# Reading an Antibody Interface, One Replacement at a Time

## The starting design and how it sits

The target is a DUF433 domain-containing protein from Clostridia, and the binder is an antibody Fv, a heavy and a light variable domain. Every structure and every outcome below is computed by a model; nothing has been measured at the bench.

Target sequence: MQEISPGIVVDPEIKGGKPVIKGTRVPVDLLLGKLAGGATYEEVMEEYELTRDQIYAALRFAATVSTPITCNTTGRDLE

Starting binder, heavy then light chain: VH: QVQLQESGPGLVEPSGTLSLTCAVSGGSDFAHRFWTWVRQTPGTGLEWIGEIDYSGNTDYNPSLKSRVTISVDKSKNQFSLKLSSVIAADTAAYYCARESMSKNAIAYWGQGTLVTVSS VL: DIQMTQSPSSLSASVGDRVSITCRASQNVDVGLNWYQQKPGKAPKLLINAFKTVQSGVPSRVSGSGSGTDFTLTISSLQSEDFATYYCQQSHSSDWTFGQGTKVEIK

Modelled complex:
């Protein structure tokens, strides 16, 4: 198990090595898919029993490792 | 309130296949959960059999993995257990359950069903 | 796999007693230790996850503690409804394992 971003870990034996929220088996891509599909933070928090900070950790990780053709705020590579 | 209910034959012949279905109701987002089977005997206590995640990936107890298949039918909100080549030691109460992904624990349990392996 | 050993296998205690159940892992399970209560004829019930996080609806007299390989479930003032078998379970590895259980009998 290796923490690859604050609050995000990878374990080859869990989820085929997909990034998950530390202390859980909730994959980052599942959370992002729910939010992109229109779920609110509150809905995700209740559904998966997560804190808002855990969701922010997943979002920060995604912003850091995503190919930055699409910026989250400015149209440039993410900082 | 998620509810889980086991069903299937309560008696299985030796060398046959134990086959159980868990019907899931009352919860949300069936498609994005971890589903698990656990069994229990007075002599061995609780034994985790395995799990299936929402992507169809399975993890099985190493002592059982050669005989175990867990599968999901999302259209029926059901998941299943097959245990092949059964022996008397496979006689147990079988529980289906839903894991909490955030707690890394088995949060919601069925009532359990007894399966007896006997000729 | 990670073996989980509970001690004692059974105990008898009176209402009001403080009881402790230990769970020892054969290797470090970090925080991945859960406790379940099972009453006769019922499915197990999750009491504690992550060695110390008490579930909603669990009385405040029930607590968990420990680290790495040695964990303890404590009931500070035993009540008649605490008659049950208690199981620890590690969720650190991909193949989860349970302790053999501790039967708590009320005198």
């Amino acid at each position: 198990m290796q923490e690859i971003s604050p609050g995000i870990v990878v374990d080859p034996e869990i989820k085929g090595g997909k990034p998950v929220i530390k202390g859980t088996r909730v994959p980052v891509d599942l959370l992002l898919g729910k939010l992109a599909g229109g779920a609110t933070y509150e809905e995700v928090m209740e559904e998966y029993e997560l804190t808002r900070d855990q969701i922010y950790a997943a979002l920060r990780f995604a912003a850091t490792v995503s190919t930055p053709i699409t910026c989250n705020t400015t149209g440039r590579d993410l900082e | 309130q998620v509810q889980l209910q086991e069903s299937g034959p309560g008696l299985v012949e030796p060398s046959g296949t134990l086959s159980l279905t868990c019907a899931v109701s009352g919860g949300s987002d069936f498609a994005h959960r971890f589903w698990t089977w656990v069994r229990q005997t007075p002599g061995t206590g609780l034994e985790w059999i395995g799990e299936i995640d929402y992507s169809g990936n399975t993890d099985y107890n190493p002592s059982l993995k050669s005989r175990v298949t867990i599968s999901v039918d999302k259209s029926k909100n059901q998941f299943s257990l097959k245990l092949s080549s059964v022996i008397a030691a496979d006689t147990a109460a079988y529980y289906c359950a839903r894991e909490s992904m955030s707690k890394n624990a088995i949060a919601y349990w069925g009532q359990g069903t007894l399966v007896t392996v006997s000729s | 796999d990670i073996q989980m050993t509970q001690s004692p296998s059974s105990l008898s205690a009176s209402v009001g007693d403080r009881v402790s159940i230990t769970c020892r892992a054969s290797q470090n399970v970090d925080v991945g230790l859960n406790w379940y209560q099972q009453k006769p004829g019922k499915a197990p019930k999750l009491l504690i996850n992550a060695f110390k996080t008490v579930q909603s609806g669990v009385p405040s007299r029930v607590s968990g503690s420990g680290s790495g390989t040695d964990f303890t479930l404590t009931i500070s003032s035993l009540q008649s409804e605490d008659f049950a078998t208690y199981y620890c379970q590690q969720s650190h590895s991909s193949d989860w394992t349970f302790g053999q259980g501790t039967k708590v009998e009320i005198k």

Binder residues carry the prefix H: or L:, and residues without a prefix belong to the target. Numbering runs sequentially along each chain.

The target offers a charged surface with a few greasy spots. K15, R25 and K34 are basic, E47 and E49 are acidic, and P27 and L30 give hydrophobic footing. The heavy chain does most of the work. In CDR-H1, H:D29 pairs with K34, H:R33 with E47, and H:F34 lies against K15 and R25. In CDR-H2, H:E51 pairs with R25, H:D53 with K15, and H:Y54 covers P27 and L30. In CDR-H3, H:E99 pairs with R25 and H:K103 with E49, while H:M101 rests on Y48. The light chain adds only L:W96, against R25. This design is the first incumbent.

## CDR-H2, facing the basic patch

Trial 1 makes four replacements in CDR-H2: H:E51D/D53N/S55A/D59Q. The interaction made by this variant is predicted to lose a great deal of strength against the incumbent, which stays. In the incumbent, H:E51 pairs with R25 and H:D53 with K15, H:S55 only grazes K18, and H:D59 has no steady contact. The model gives no dependable pose for the variant, so its new contacts are unknown. One likely factor is that D53N removes a negative charge facing a lysine.

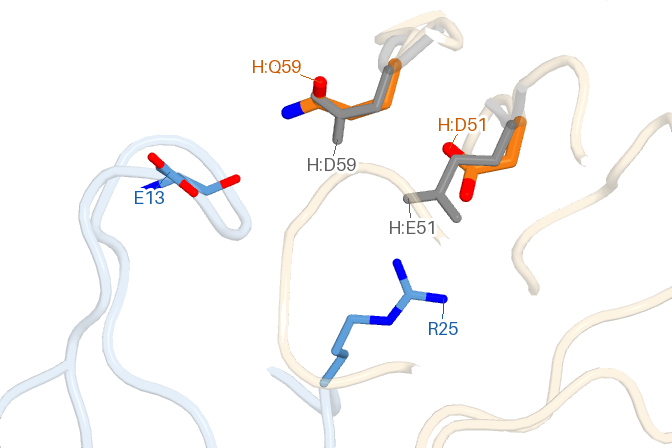
H:E51D and H:D59Q near E13 and R25, with the variant laid onto the starting design's pose; old side chains are gray, new ones orange and target residues blue. Only one of the repeated predictions is pictured each time, with dashes for its possible hydrogen bonds; some don't hold up in repeat predictions, and the text doesn't count them.

## Contacts spread over several loops

Trial 2 combines H:F34G/E51T/S102T with L:S94M. Under these replacements, predicted affinity for the target goes down, and the incumbent stays. H:F34 loses its whole aromatic side chain, which covered K15 and R25, and H:E51 loses the charge that paired with R25. H:S102 had hydrogen bonds to E49 and to the backbone of Y48 and E49; L:S94 merely brushed E13. Again no reliable pose emerges, so the blame cannot be divided.

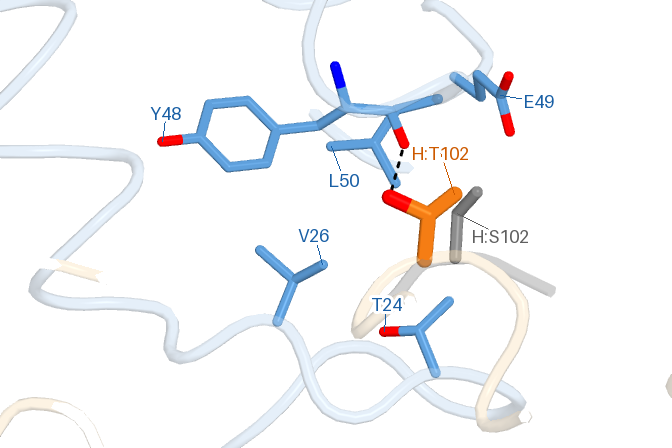
H:S102T in CDR-H3, with T24, V26, Y48, E49 and L50 drawn.

Trial 3 brings together H:S28A/D53V/Y54L/K103R. Put simply, the model expects this set to make the binder stick to the target less tightly, so the incumbent stays. H:S28 gave a hydrogen bond to E47, H:D53 a salt bridge to K15, H:Y54 a broad surface on P27 and L30, and H:K103 a salt bridge to E49. The variant's pose is not trustworthy. A plausible reason is that valine cannot replace aspartate's charge beside K15.

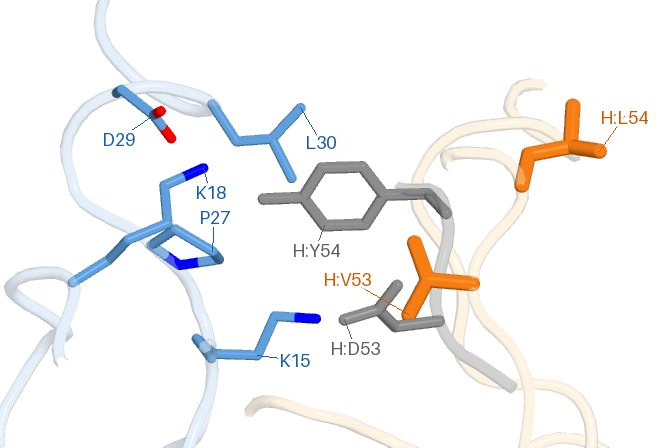
H:D53V and H:Y54L near K15, K18, P27, D29 and L30, with the variant laid onto the earlier pose.

## The tip of CDR-H3 and the light chain's CDR-L3

Trial 4 pairs H:M101L/S102G with L:H92R/S94D. With the incumbent as reference, the binder's predicted affinity for the target increases, and this variant becomes the incumbent. The pose shifts. H:L101 keeps its backbone hydrogen bond to R25 and now covers R25, V26 and Y48, while H:G102 gives up its hydrogen bonds. L:R92, formerly an idle histidine, pairs with D11. L:D94 pairs with R25 and also bonds to the backbone of K15 and G16. H:E99 now reaches K15, though H:E51 lets go of R25. The new light-chain charges probably help, but the four changes were not separated.

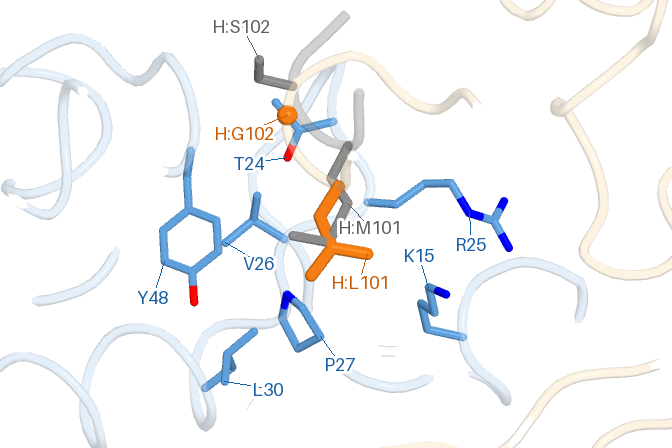
H:M101L and H:S102G in CDR-H3, with K15, T24, R25, V26, P27, L30 and Y48 drawn.

Trial 5 is a single replacement, H:K103D. The thing to know about it is that it is predicted to weaken the interaction with the target; the incumbent stays. The lysine in CDR-H3 packs against E49 and forms a salt bridge with it, whereas the aspartate only grazes that residue. Two negative charges cannot pair, which likely accounts for much of the loss. The salt bridge between H:D29 and K34 also disappears.

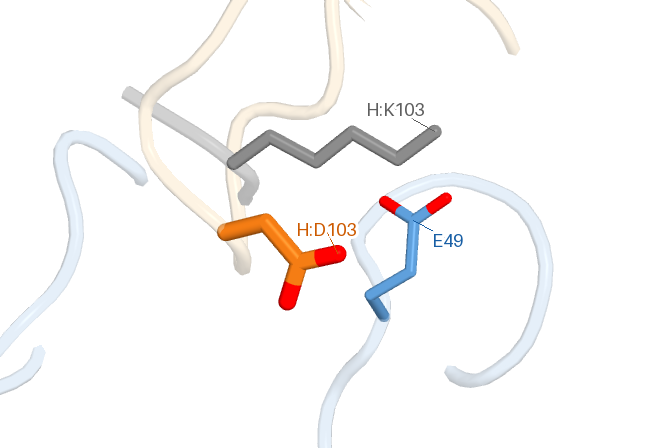
H:K103D in CDR-H3, facing E49.

## Aromatic footing and CDR-L3

Trial 6 joins H:F34M/Y54R with L:S93F/D94E. The interaction made by this variant is predicted to lose strength against the incumbent, which stays. H:M34 makes only light contact where phenylalanine packed on K15. H:R54 leaves L30 and ends up near K34, where like charges probably repel. L:F93 still packs on E13, but L:E94 loses the salt bridge to R25 and the bond to G16's backbone. The pose moves too, so no one change can be singled out.

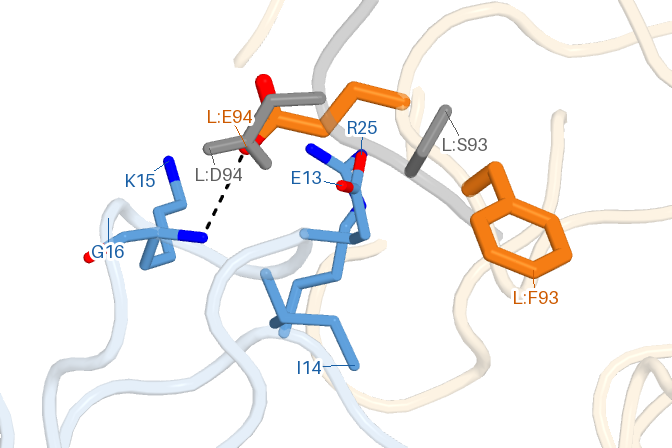
L:S93F and L:D94E in CDR-L3, with E13, I14, K15, G16 and R25 drawn.

## CDR-H1 and the acidic E47

Trial 7 is H:R33Q alone. Under it, predicted affinity for the target goes up, and the variant becomes the incumbent. The arginine packed on E47 and held it by a salt bridge; the glutamine keeps a hydrogen bond to it. Nearby, H:R98 picks up a salt bridge to E47, and H:Y54 now packs on P27. The gain may come from this rearrangement, since the direct contact at position 33 looks weaker, not stronger.

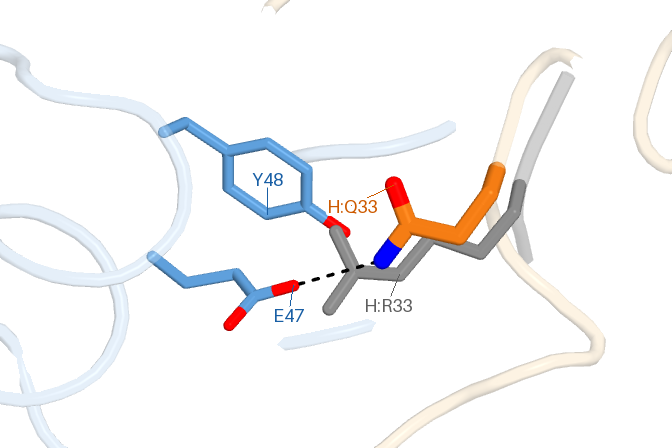
H:R33Q in CDR-H1, with E47 and Y48 drawn.

## The hydrophobic tip of CDR-H3

Trial 8 is H:L101N alone. Put simply, it is predicted to make this binder stick to the target less tightly, and the incumbent stays. The asparagine keeps the backbone bond to R25, adds a side-chain bond to that residue's backbone, and still packs on R25 and V26. What goes is the packing on Y48. A polar side chain is probably a poor substitute for leucine there, even with an extra hydrogen bond.

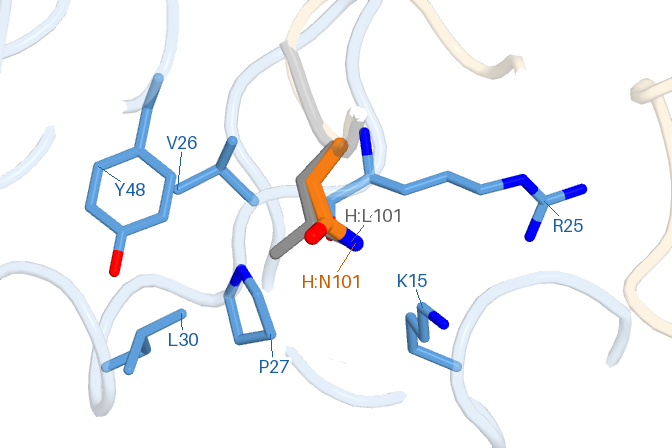
H:L101N in CDR-H3, with K15, R25, V26, P27, L30 and Y48 drawn.

## Charges around E47 and the E13 loop

Trial 9 combines H:S28Y/R98E with L:S93T/D94A. With the incumbent as reference, the binder's predicted affinity for the target decreases sharply, and the incumbent stays. H:Y28 grazes E47 just as serine did. H:E98 no longer reaches E47, as expected when an acid replaces a base opposite an acid. L:T93 touches E13 more lightly, and L:A94 loses the aspartate's salt bridge to R25 and its bonds to E13, K15 and G16. The shares of these losses remain unresolved.

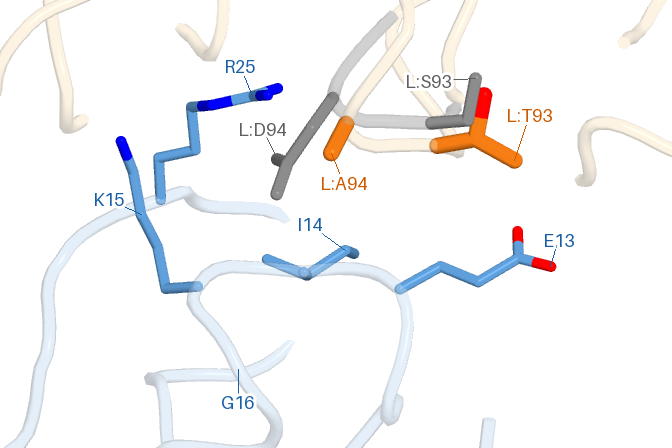
L:S93T and L:D94A in CDR-L3, with E13, I14, K15, G16 and R25 drawn.

Trial 10 combines H:H32S/L101M with L:R92H/S93T. The thing to know about this set is that it is predicted to weaken the interaction with the target, so the incumbent stays. H:S32 only brushes L30 and K34, where histidine packed. H:M101 holds Y48 but drops R25 and V26. L:H92 loses the salt bridge to D11, perhaps because histidine is a less dependable positive charge than arginine. L:T93 still packs on E13.

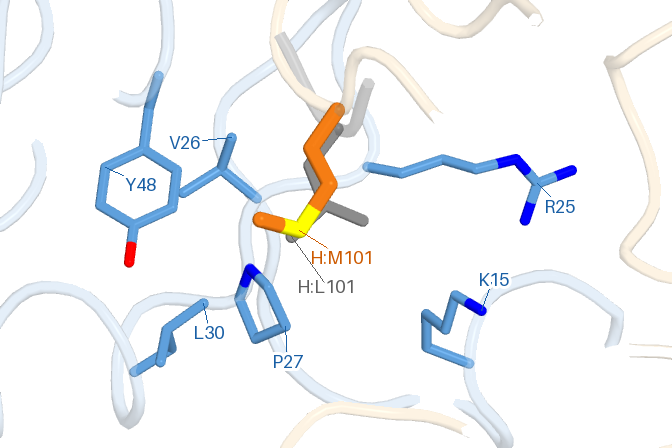
H:L101M in CDR-H3, with K15, R25, V26, P27, L30 and Y48 drawn.

Trial 11 joins H:D29E/F34L with L:S93D. The interaction made by this variant is predicted to lose much of its strength against the incumbent, which stays. H:E29 keeps the salt bridge to K34. H:L34 only skims K15 and R25, where phenylalanine packed on K15 and P27. L:D93 sits close to E13, and those like charges probably repel. H:Y54 also loses its contacts with P27, D29 and L30.

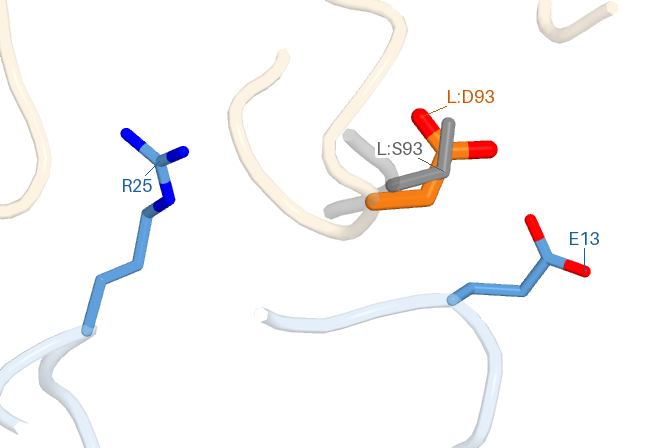
L:S93D in CDR-L3, with E13 and R25 drawn.

Trial 12 combines H:K103R/Y108N with L:R92E/D94S. Under these replacements, predicted affinity for the target drops steeply, and the incumbent stays. H:R103 reproduces the lysine's contacts with E49, and position H:108 has no steady contact before or after. The visible damage is in the light chain: L:E92 loses D11, as an acid facing an acid would, and L:S94 keeps only a touch on I14. H:Q33 also loses its bond to E47.

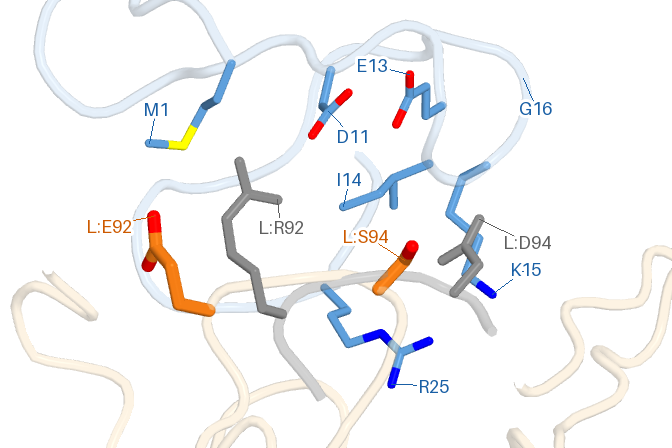
L:R92E and L:D94S in CDR-L3, with M1, D11, E13, I14, K15, G16 and R25 drawn.

## CDR-H1 beside K34, with CDR-H3

Trial 13 makes three replacements, H:A31G/H32A/G102S. Put simply, this set is predicted to make the binder stick to the target more tightly, and it becomes the incumbent. H:G31 has no steady contact, like the alanine before it. H:A32 gives up L30 but still packs on K34, and its backbone bonds to Y48. H:S102 forms a hydrogen bond to E49. Since H:R98 loses its salt bridge to E47, the contacts do not fully explain the gain.

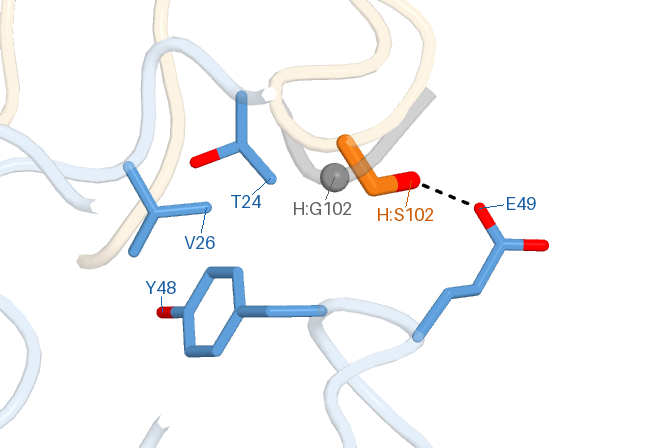
H:G102S in CDR-H3, with T24, V26, Y48 and E49 drawn.

Trial 14 combines H:A32Y/F34E with L:R92W/S93N. With the incumbent as reference, the binder's predicted affinity for the target decreases sharply, and the incumbent stays. The residues replaced had packed on K34, on K15 and P27, and on E13, and L:R92 had paired with D11. No trustworthy pose is available for the variant. Tryptophan's lack of charge opposite D11 may contribute, but so may any of the others.

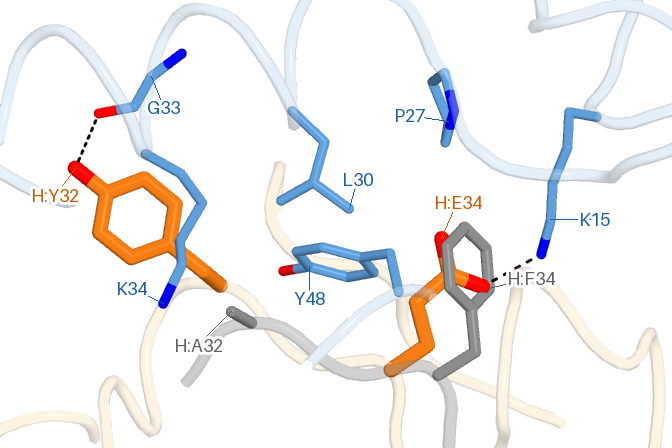
H:A32Y and H:F34E in CDR-H1, with K15, P27, L30, G33, K34 and Y48 drawn.

## Small side chains at the rim

Trial 15 is L:S93T alone. The thing to know about it is that it is predicted to leave the interaction with the target about as it was, so the incumbent stays. Serine and threonine both pack on E13. They are both small and carry a hydroxyl, which probably explains the tolerance.

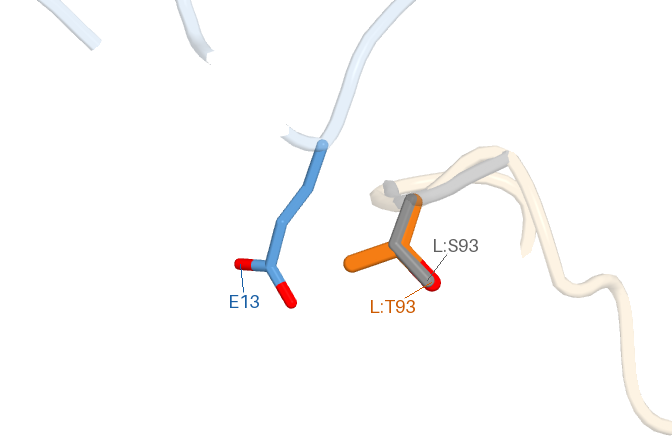
L:S93T in CDR-L3, facing E13.

Trial 16 joins H:S102G with L:V29I/T53N. The interaction made by this variant is predicted to keep roughly the strength of the incumbent, which stays. H:G102 loses the hydrogen bond to E49, while H:K103 regains its packing on that residue, a possible compensation. The two light-chain positions have no steady target contact before or after.

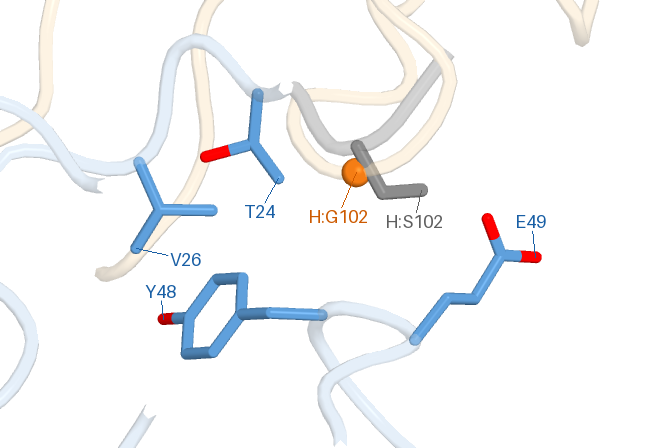
H:S102G in CDR-H3, with T24, V26, Y48 and E49 drawn.

Trial 17 joins H:A32S with L:T53N/S93T. Under these replacements, predicted affinity for the target holds about steady, and the incumbent stays. H:S32 keeps the packing on K34 and the backbone bond to Y48, and its side chain adds another bond to Y48. That extra bond brings no clear predicted gain. L:T93 again packs on E13, and L:N53 remains out of contact.

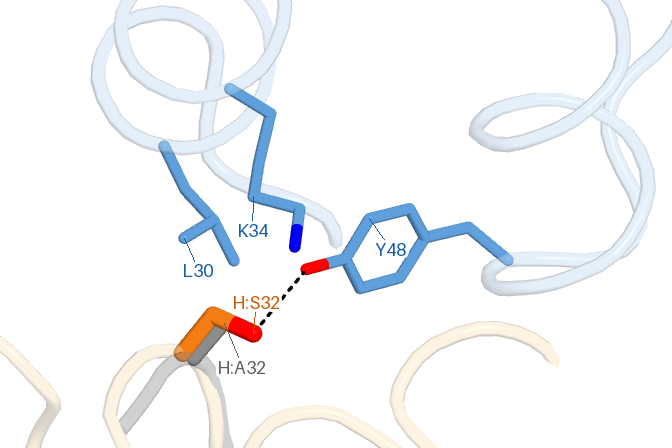
H:A32S in CDR-H1, with L30, K34 and Y48 drawn.

## The acid at the base of CDR-H3

Trial 18 is H:E99Q alone. Put simply, it is predicted to make this binder stick to the target far less tightly, and the incumbent stays. The glutamate forms a salt bridge with K15; the glutamine, similar in size but uncharged, makes a hydrogen bond to R25 instead. Losing the negative charge in this basic patch is the likeliest reason. H:A32 also stops packing on K34.

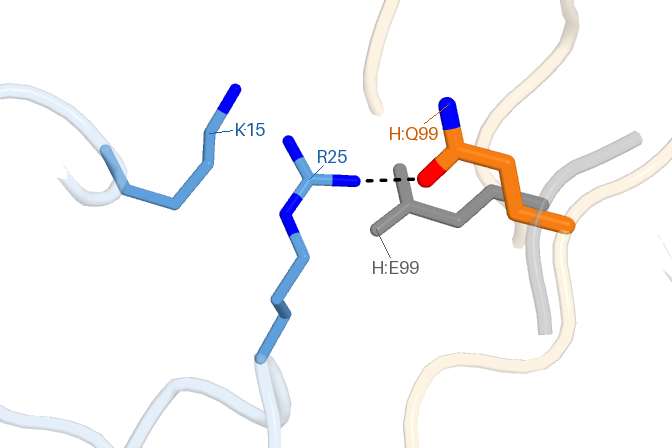
H:E99Q in CDR-H3, with K15 and R25 drawn.

The overall best is therefore the variant from trial 13, predicted to bind far more strongly than the starting design.

Final binder, heavy then light chain: VH: QVQLQESGPGLVEPSGTLSLTCAVSGGSDFGAQFWTWVRQTPGTGLEWIGEIDYSGNTDYNPSLKSRVTISVDKSKNQFSLKLSSVIAADTAAYYCARESLSKNAIAYWGQGTLVTVSS VL: DIQMTQSPSSLSASVGDRVSITCRASQNVDVGLNWYQQKPGKAPKLLINAFKTVQSGVPSRVSGSGSGTDFTLTISSLQSEDFATYYCQQSRSDDWTFGQGTKVEIK

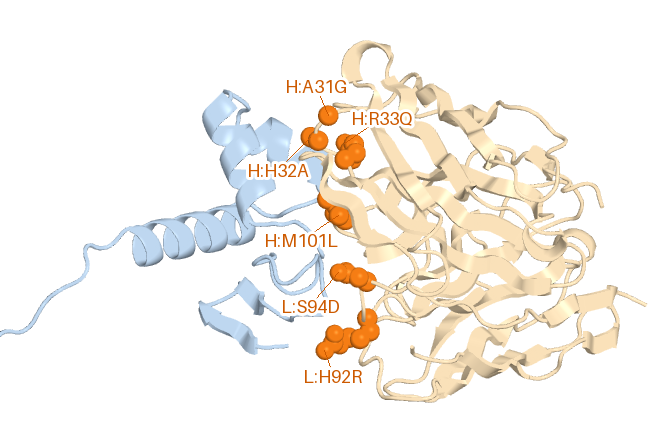
The whole final complex, with the target pale blue, the binder pale orange and side chains that differ from the start shown as orange spheres.

## What this target wants from a binder

The predictions favor matching the target's charges. The clearest single-residue evidence is at H:99, where an acid near K15 and R25 matters greatly, and at H:103, where lysine suits E49 and aspartate does not. Arginine at H:103 keeps the contacts, but was tried only within losing groups. In CDR-L3, arginine at L:92 facing D11 and aspartate at L:94 by the E13 to G16 loop look valuable, though neither was tested alone.

Hydrophobic side chains belong at a few points. Leucine at H:101 is preferred to asparagine against Y48. H:F34 and H:Y54 appear to want their aromatic rings, since every replacement there sat in a losing group, but that evidence is shared with other changes.

Elsewhere, modest side chains serve well. Glutamine at H:33 is predicted to beat arginine opposite E47, so a full salt bridge is not always best. Alanine or serine suits H:32, serine or glycine H:102, and serine or threonine L:93. The things to avoid are acids facing D11, E13 or E49, a base near K34, and the loss of negative charge around K15 and R25.